The surface covered by the binder is mainly a patch of β-strands on a THAP4-like heme-binding β-barrel domain-containing protein from Neptunitalea, where hydrophobic and charged side chains lie side by side. The binder is a nanobody, numbered sequentially along its chain. All structures here are models, and every outcome is computed from them rather than measured.

Target sequence, possibly a single domain: MSVTDVLLNDPEISFLTGTWEWRETKFVDSAAPLLVHYKRLANSKHTYHIHIAANGVILYLKDNEIFNEQEIIEIRKIQNIEANSLLLHVLEDNEPRIIEMQRLYLDDVMNVPYEFPYTKKDNGTYNWFYKVK

Starting nanobody: QVQLQESGGGLVQPGGSLRLSCAASGSIFSIEFMGWYRQVPGKERELVATIFIGGRTHFADSARGRFTISRGNAKNTVYLQMNNLKPEDTAVYYCWSESSGGGFTKTWGQGTQVTVSS

This is the structural model for those sequences.
Amino acid sequence: MSVTDVLLNDPEISFLTGTWEWRETKFVDSAAPLLVHYKRLANSKHTYHIHIAANGVILYLKDNEIFNEQEIIEIRKIQNIEANSLLLHVLEDNEPRIIEMQRLYLDDVMNVPYEFPYTKKDNGTYNWFYKVK
Amino acid sequence: QVQLQESGGGLVQPGGSLRLSCAASGSIFSIEFMGWYRQVPGKERELVATIFIGGRTHFADSARGRFTISRGNAKNTVYLQMNNLKPEDTAVYYCWSESSGGGFTKTWGQGTQVTVSS
């Protein structure tokens, strides 16, 4: 199946298409997991969006300006204990990368760990995005 | 941790061919892509070719049309077939991989020399 076919027709993947607004990031210290910190849109000087098109293009926006672009090459479904993850194999400036995206049960909420806008790896970094209706 | 072992480098005349091999071992996570970078002394490493776990391939412009990348039967071995080699293909060729889990770790081989000269 082509990337376009799954983004249009696979119900486990097709939720990705559209525009996603960053609203909060949760930081969890792996050595002290009760120490949780948040950054939230309400207290941010900047807005961040991810736009995923059915043609497999991902756009990253800061303050409504595109600053990064990726092409999806394939999407893998990975099952874990808490949620099903999608691994997006992408090209960014002709370099291959893996992007993880997770759909959360309660809302049309997507978790993008470690990638955008906060990438810190020495904590659990969970960037939560909400679909813009 | 993933370990990568390259082989197949050597000296070849312009217009000749070489086949590089890379075997991966030791991975506890799925290897999502494997491929080849090359490096000329004094320059940064540059991508040559990638093969994704799903079978799709990607090539740098300098390699497209002359090189092919494939997997062996066990899927943990990749081959780079290099045809119509030119002196500018002279470099150390590094196998690399990226596995899922644990924050997506890149692993590099030790490199194999390819020299294209008369």
């Amino acid at each position: 199946m082509s990337v376009t076919d799954v983004l249009l027709n696979d119900p486990e993947i097709s939720f990705l298409t559209g525009t996603w607004e960053w609203r909060e990031t949760k930081f969890v210290d792996s050595a002290a997991p009760l120490l949780v910190h948040y950054k939230r849109l309400a207290n941010s000087k900047h807005t961040y969006h991810i736009h995923i098109a059915a043609n497999g293009v991902i756009l990253y926006l800061k303050d409504n300006e595109i600053f990064n672009e990726q092409e999806i090459i394939e999407i893998r479904k990975i099952q874990n204990i808490e949620a099903n993850s999608l691994l997006l194999h992408v090209l960014e400036d002709n370099e291959p990368r893996i992007i993880e995206m997770q759909r959360l049960y309660l809302d049309d909420v997507m978790n993008v760990p470690y990638e955008f806008p906060y990438t810190k790896k020495d904590n659990g970094t969970y960037n939560w995005f909400y679909k813009v209706k | 941790q993933v370990q990568l072992q390259e082989s197949g480098g050597g000296l070849v005349q312009p217009g000749g061919s070489l086949r590089l091999s890379c075997a991966a071992s030791g991975s506890i996570f799925s290897i999502e892509f494997m491929g080849w970078y090359r490096q000329v002394p004094g320059k940064e490493r540059e991508l040559v070719a990638t093969i994704f776990i799903g079978g799709r391939t990607h090539f740098a412009d300098s390699a497209r049309g002359r090189f092919t990348i494939s997997r062996g039967n066990a899927k943990n071995t990749v081959y780079l077939q290099m045809n119509n080699l030119k002196p500018e293909d002279t470099a150390v060729y590094y196998c690399w991989s990226e596995s899922s889990g644990g924050g997506f770790t890149k692993t590099w081989g030790q490199g194999t020399q390819v020299t294209v000269s008369s």

Initially, the nanobody's CDR1 lies over target Arg76, His89 and Pro96 to Ile98. CDR2 spans Ile73 to Pro96, CDR3 reaches Leu87, Pro96, Ile98 and Glu100, and framework Tyr37 hydrogen-bonds to target Glu95. Each round mutates the incumbent, the best design so far, and is judged against it.

The first round combines S30A in CDR1 with I53V in CDR2, and predicted binding goes down. Binder Ser30 grazes target Arg76, while Ile53 packs against it. Both replacements are smaller and may cover the arginine less well, but the variant has no reliable pose to inspect. The starting design stays.

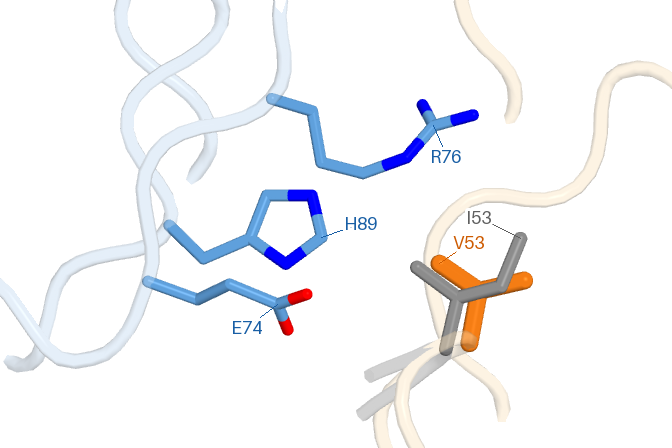
I53V near target Glu74, Arg76 and His89, with the old side chain gray, the new one orange and target residues blue. Dashes in these pictures mark polar contacts in a single prediction; the description keeps to bonds found in a majority of the models.

Round two pairs G54I in CDR2 with S99D in CDR3, a heavy loser for predicted binding, and is discarded. Binder Gly54 makes a backbone hydrogen bond to target Glu74, and Ser99 brushes Ile98. The mutant cannot be placed confidently. A branched side chain may crowd the CDR2 turn, although the added charge could also be responsible.

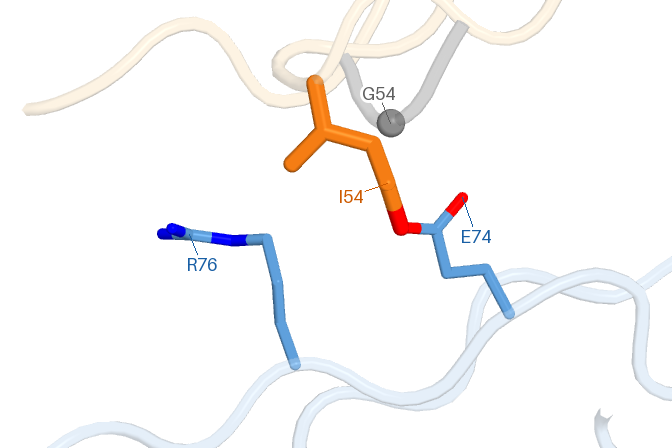
G54I with target Glu74 and Arg76.

In round three, E98M within CDR3 favors binding in the model and becomes the incumbent. Both the old and new residues pack against target Ile98. Methionine offers similar reach without a charge, which probably suits that hydrophobic neighbor better.

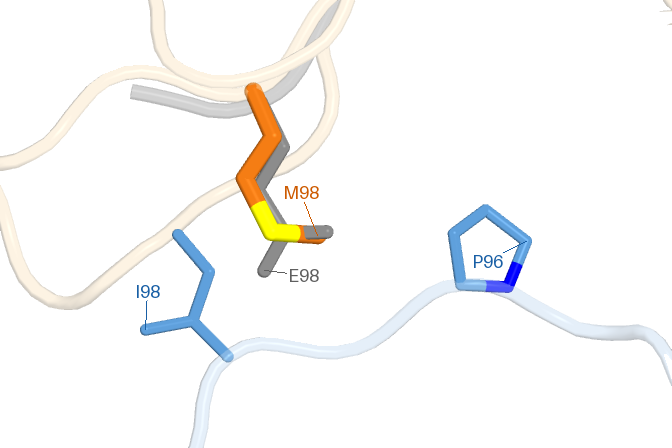
E98M with target Pro96 and Ile98.

With T50V in round four, predicted binding stays about level, and Thr50 is retained. Either CDR2 residue rests on target Pro96. The two are nearly the same shape, suggesting that the hydroxyl matters little.

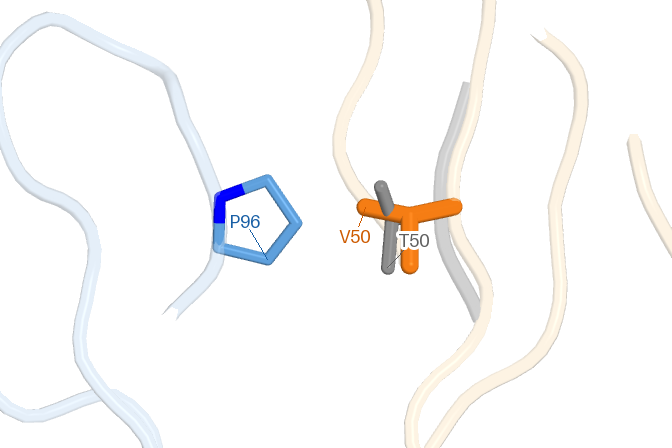
T50V with target Pro96.

Round five brings together F52I, I53T, G55I and W96Y, a set predicted to lose badly. In the incumbent, binder Phe52 packs on target Ile73, His89 and Pro96, Ile53 on Arg76, and Trp96 on Pro96, while Gly55 skims Glu74. No dependable pose emerges. Lost packing is a plausible cause, but no single mutation can be blamed, and none is kept.

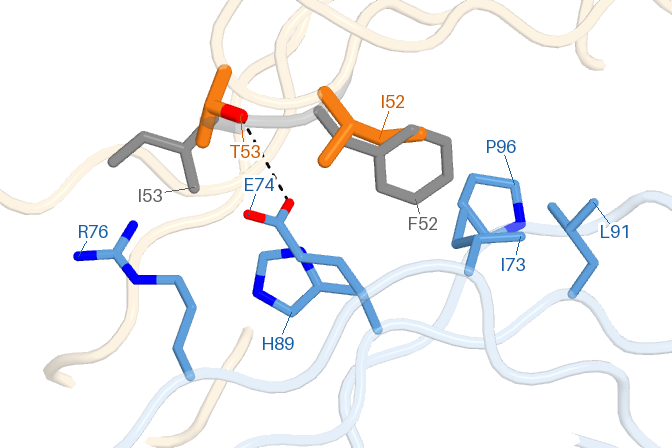
F52I and I53T among target Ile73, Glu74, Arg76, His89, Leu91 and Pro96.

In round six, I53F is predicted to favor binding and is carried forward. Phenylalanine keeps the packing against target Arg76 and adds a backbone hydrogen bond to Glu74, while binder Glu32 gains contact with Leu87. An aromatic face can lie against arginine's flat, charged tip, which may explain the gain.

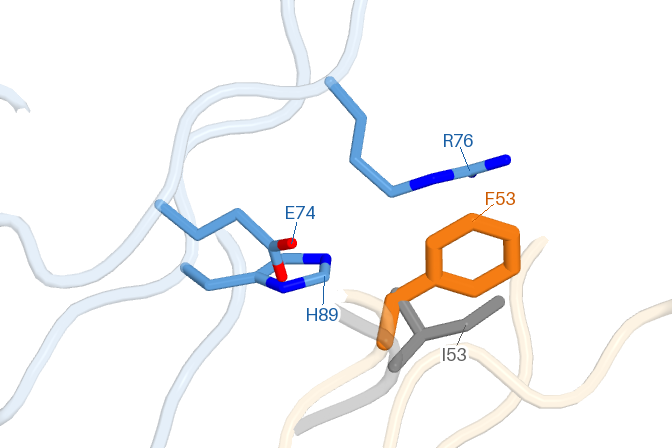
I53F with target Glu74, Arg76 and His89.

Round seven introduces F33D in CDR1 and W96M in CDR3. Computed binding rises, and both enter the incumbent. Binder Asp33 gives up phenylalanine's contacts with target Pro96 and Arg97, keeps His89 and Ile98, and hydrogen-bonds to the histidine. Met96 only grazes Pro96, but binder Met98 now packs there and Lys106 bonds to the proline's backbone. Binder Glu32 loses its packing on Arg76, and Phe53 its bond to Glu74. Removing two bulky rings may let CDR3 settle differently, though the credit cannot be divided.

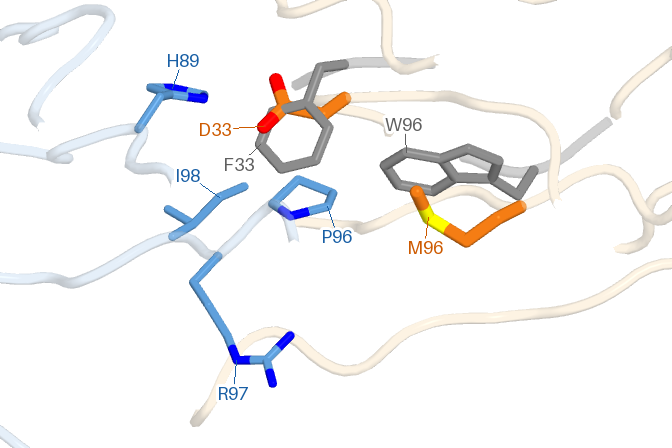
F33D and W96M with target His89, Pro96, Arg97 and Ile98.

Round eight's F53L and G54D make a clear loser, with far weaker predicted binding and no trustworthy pose. The pair, which is dropped, removes the ring from target Arg76 and puts an acid where the binder's backbone bonds to Glu74. Either poorer packing or charge repulsion could be at work.

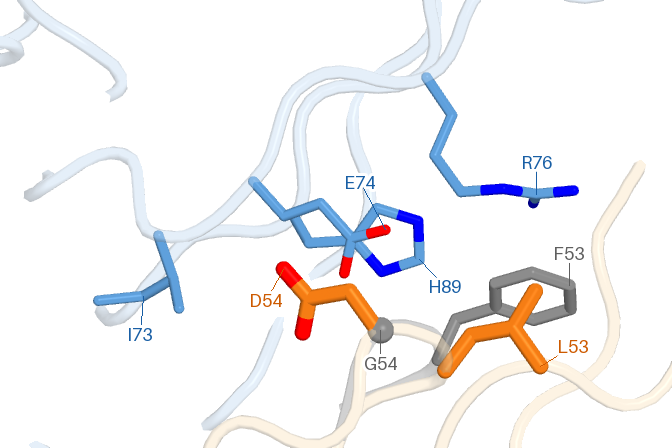
F53L and G54D laid onto the earlier design's pose, near target Ile73, Glu74, Arg76 and His89.

In round nine, F53Q disfavors binding in the model, so Phe53 remains. Glutamine still packs against target Arg76, but presumably offers a poorer surface than the ring.

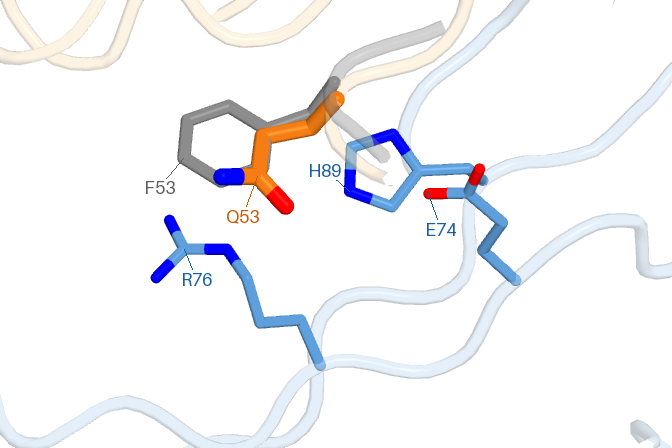
F53Q with target Glu74, Arg76 and His89.

With F52V and F104L in round ten, predicted binding falls steeply, and neither is adopted. Binder Phe52 by now touches target Ile73, His89, Leu91 and Pro96, while Phe104 in CDR3 covers Leu87 and Ile98. The variant's pose is uncertain. Valine may be too short to span the first group, but this round cannot separate the mutations.

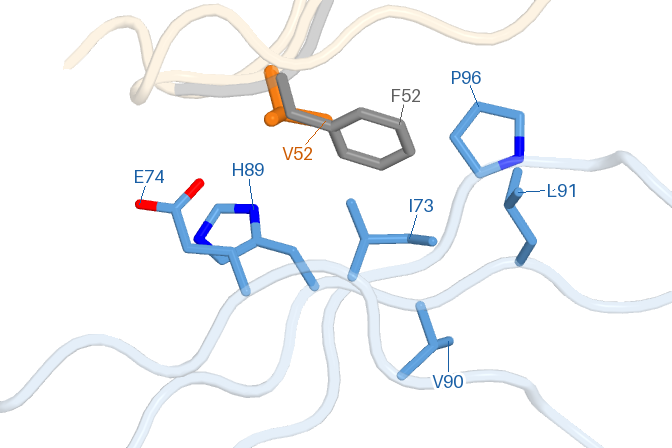
F52V laid onto the earlier design's pose, among target Ile73, Glu74, His89, Leu91 and Pro96.

Round eleven combines I28T, G54S, R56T and G102A, a predicted winner that becomes the incumbent. Binder Ser54 keeps the backbone bond to target Glu74 and adds a side-chain hydrogen bond. Thr56 still packs on Ile73 but lacks arginine's bond to its backbone. Position 28 has no steady contact before or after, and Ala102 loses glycine's faint touch on target Lys121. Binder Asp33 leaves Ile98 and sits near the like-charged Glu74. The serine hydroxyl is an appealing explanation, although it is never tested alone.

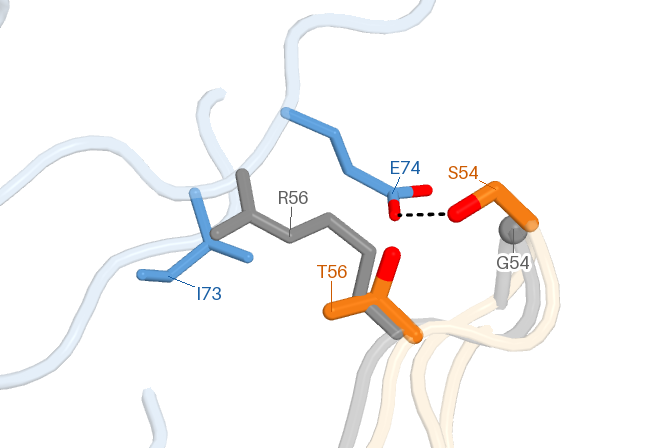
R56T and G54S with target Ile73 and Glu74.

In round twelve, F104G has an essentially neutral influence on predicted binding, and Phe104 is kept. Glycine abandons target Leu87 and scarcely reaches Ile98. The ring's packing thus appears dispensable, which hints that F52V was the costlier mutation in round ten.

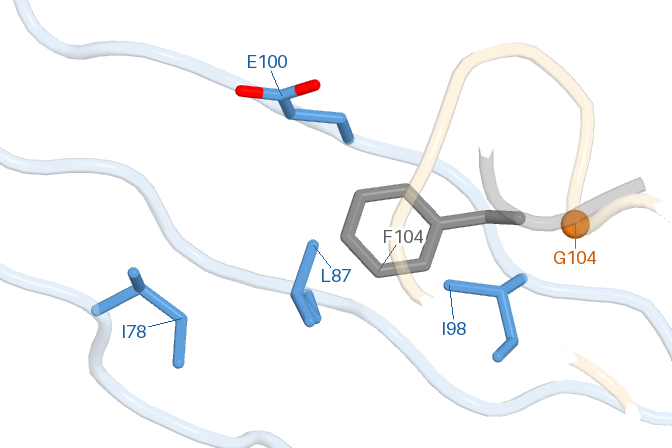
F104G with target Ile78, Leu87, Ile98 and Glu100.

With F53V in round thirteen, computed binding drops sharply and no convincing pose remains. The short, branched valine probably cannot cover target Arg76 as phenylalanine does, and the incumbent stands.

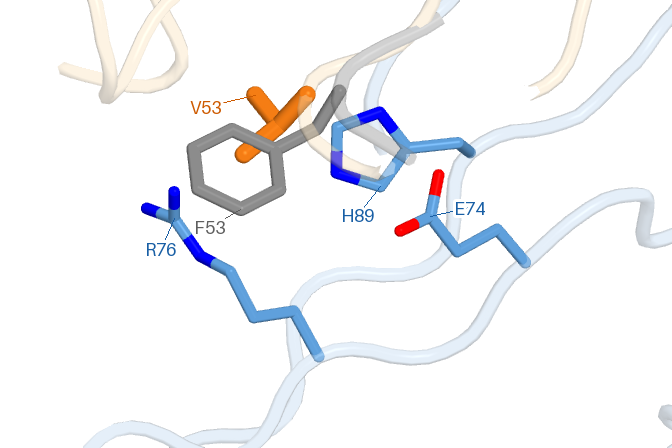
F53V with target Glu74, Arg76 and His89.

Round fourteen's F53A is a heavy loser in the prediction and is set aside. Only a methyl group is left to meet target Arg76, and the pose is again unresolved, consistent with a need for substantial packing here.

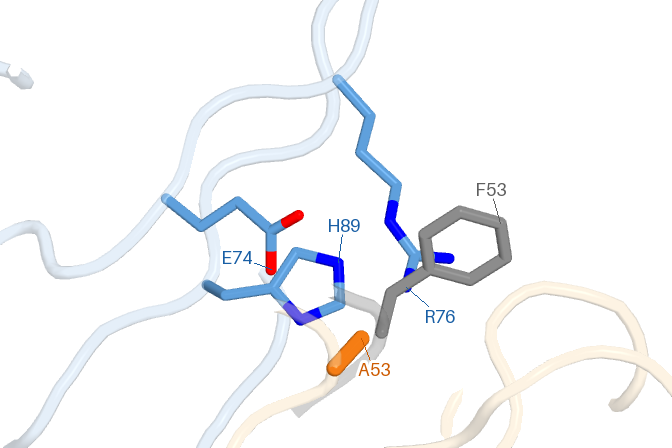
F53A with target Glu74, Arg76 and His89.

In round fifteen, E32W within CDR1 strongly disfavors modeled binding and is rejected. Binder Glu32 packs on target Arg76, Leu87, His89 and Ile98, forming a salt bridge with the arginine and a hydrogen bond with the histidine. Tryptophan keeps the packing and adds Ile78, while binder Asp33 regains Ile98, but both polar interactions vanish. Extra surface apparently cannot replace them.

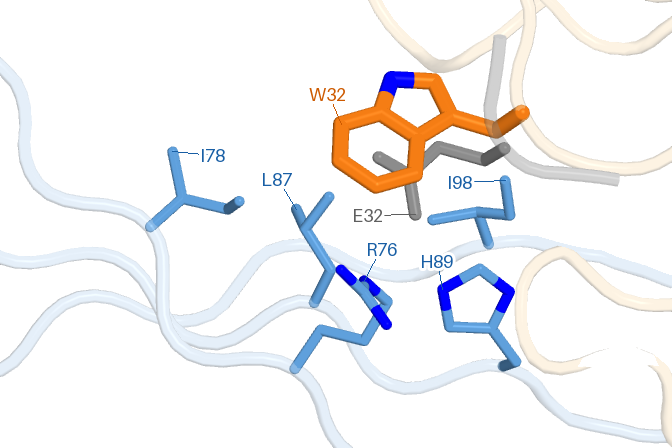
E32W with target Arg76, Ile78, Leu87, His89 and Ile98.

With D33Q, T50I, F53D and F104L in round sixteen, predicted binding declines steeply, leaving the incumbent in place. The mutations alter the binder's contacts with target His89, Pro96, Arg76 and the Leu87–Ile98 patch, respectively, and no credible pose results. Given the earlier rounds, losing Phe53 is a likely contributor, even though aspartate could in principle pair with arginine.

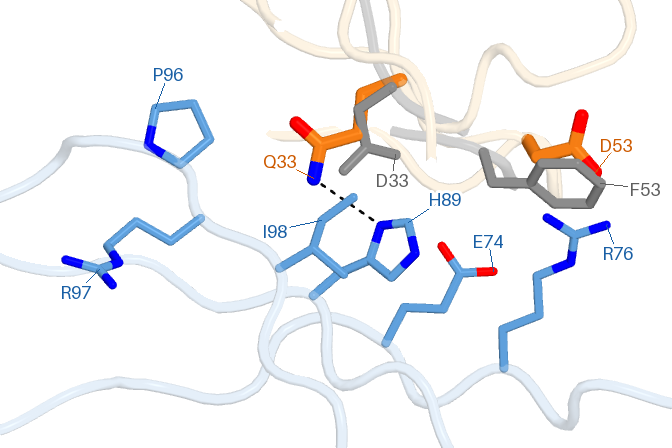
D33Q and F53D with target Glu74, Arg76, His89, Pro96, Arg97 and Ile98.

Round seventeen's H58F, in CDR2, is a large predicted loss and is not kept. Phenylalanine packs on target Leu91 and Asn94 as histidine does, so local contacts do not explain the result. Farther away, binder Glu32 loses Leu87 and its hydrogen bond to His89, and Asp33 stops packing on His89, suggesting that the nanobody shifts slightly.

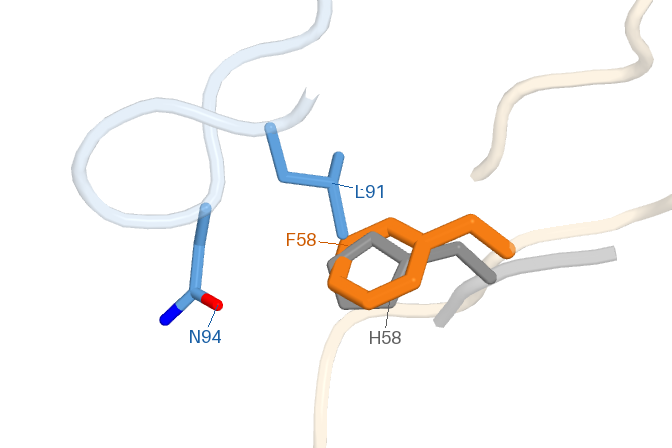
H58F with target Leu91 and Asn94.

The best design overall comes from round eleven and carries I28T, F33D, I53F, G54S, R56T, W96M, E98M and G102A. Its modeled interface is confident, and its predicted binding is far better than that of the starting nanobody.

Final sequence: QVQLQESGGGLVQPGGSLRLSCAASGSTFSIEDMGWYRQVPGKERELVATIFFSGTTHFADSARGRFTISRGNAKNTVYLQMNNLKPEDTAVYYCMSMSSGAGFTKTWGQGTQVTVSS

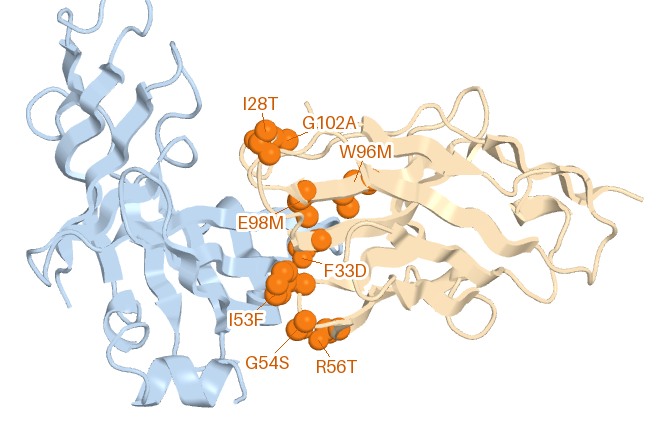
The final complex, with the target pale blue, the binder pale orange and side chains that differ from the start as orange spheres.

For this target, the predictions favor an acid at binder position 32 to engage target Arg76 and His89, with phenylalanine at 53 covering the same arginine. They favor histidine over phenylalanine at 58, and methionine over glutamate at 98, against target Pro96 to Ile98. With support only from combined mutations, they also favor an aromatic residue at 52 across target Ile73, His89, Leu91 and Pro96, aspartate at 33 bonding to His89, and a small hydrogen-bond donor at 54 beside Glu74. Binder position 50 accepts threonine or valine, and 104 can do without its ring. The changes to avoid are small or polar replacements at 53, hydrophobic bulk in place of the charge at 32 and, more tentatively, a smaller residue at 52 or a branched or acidic one at 54.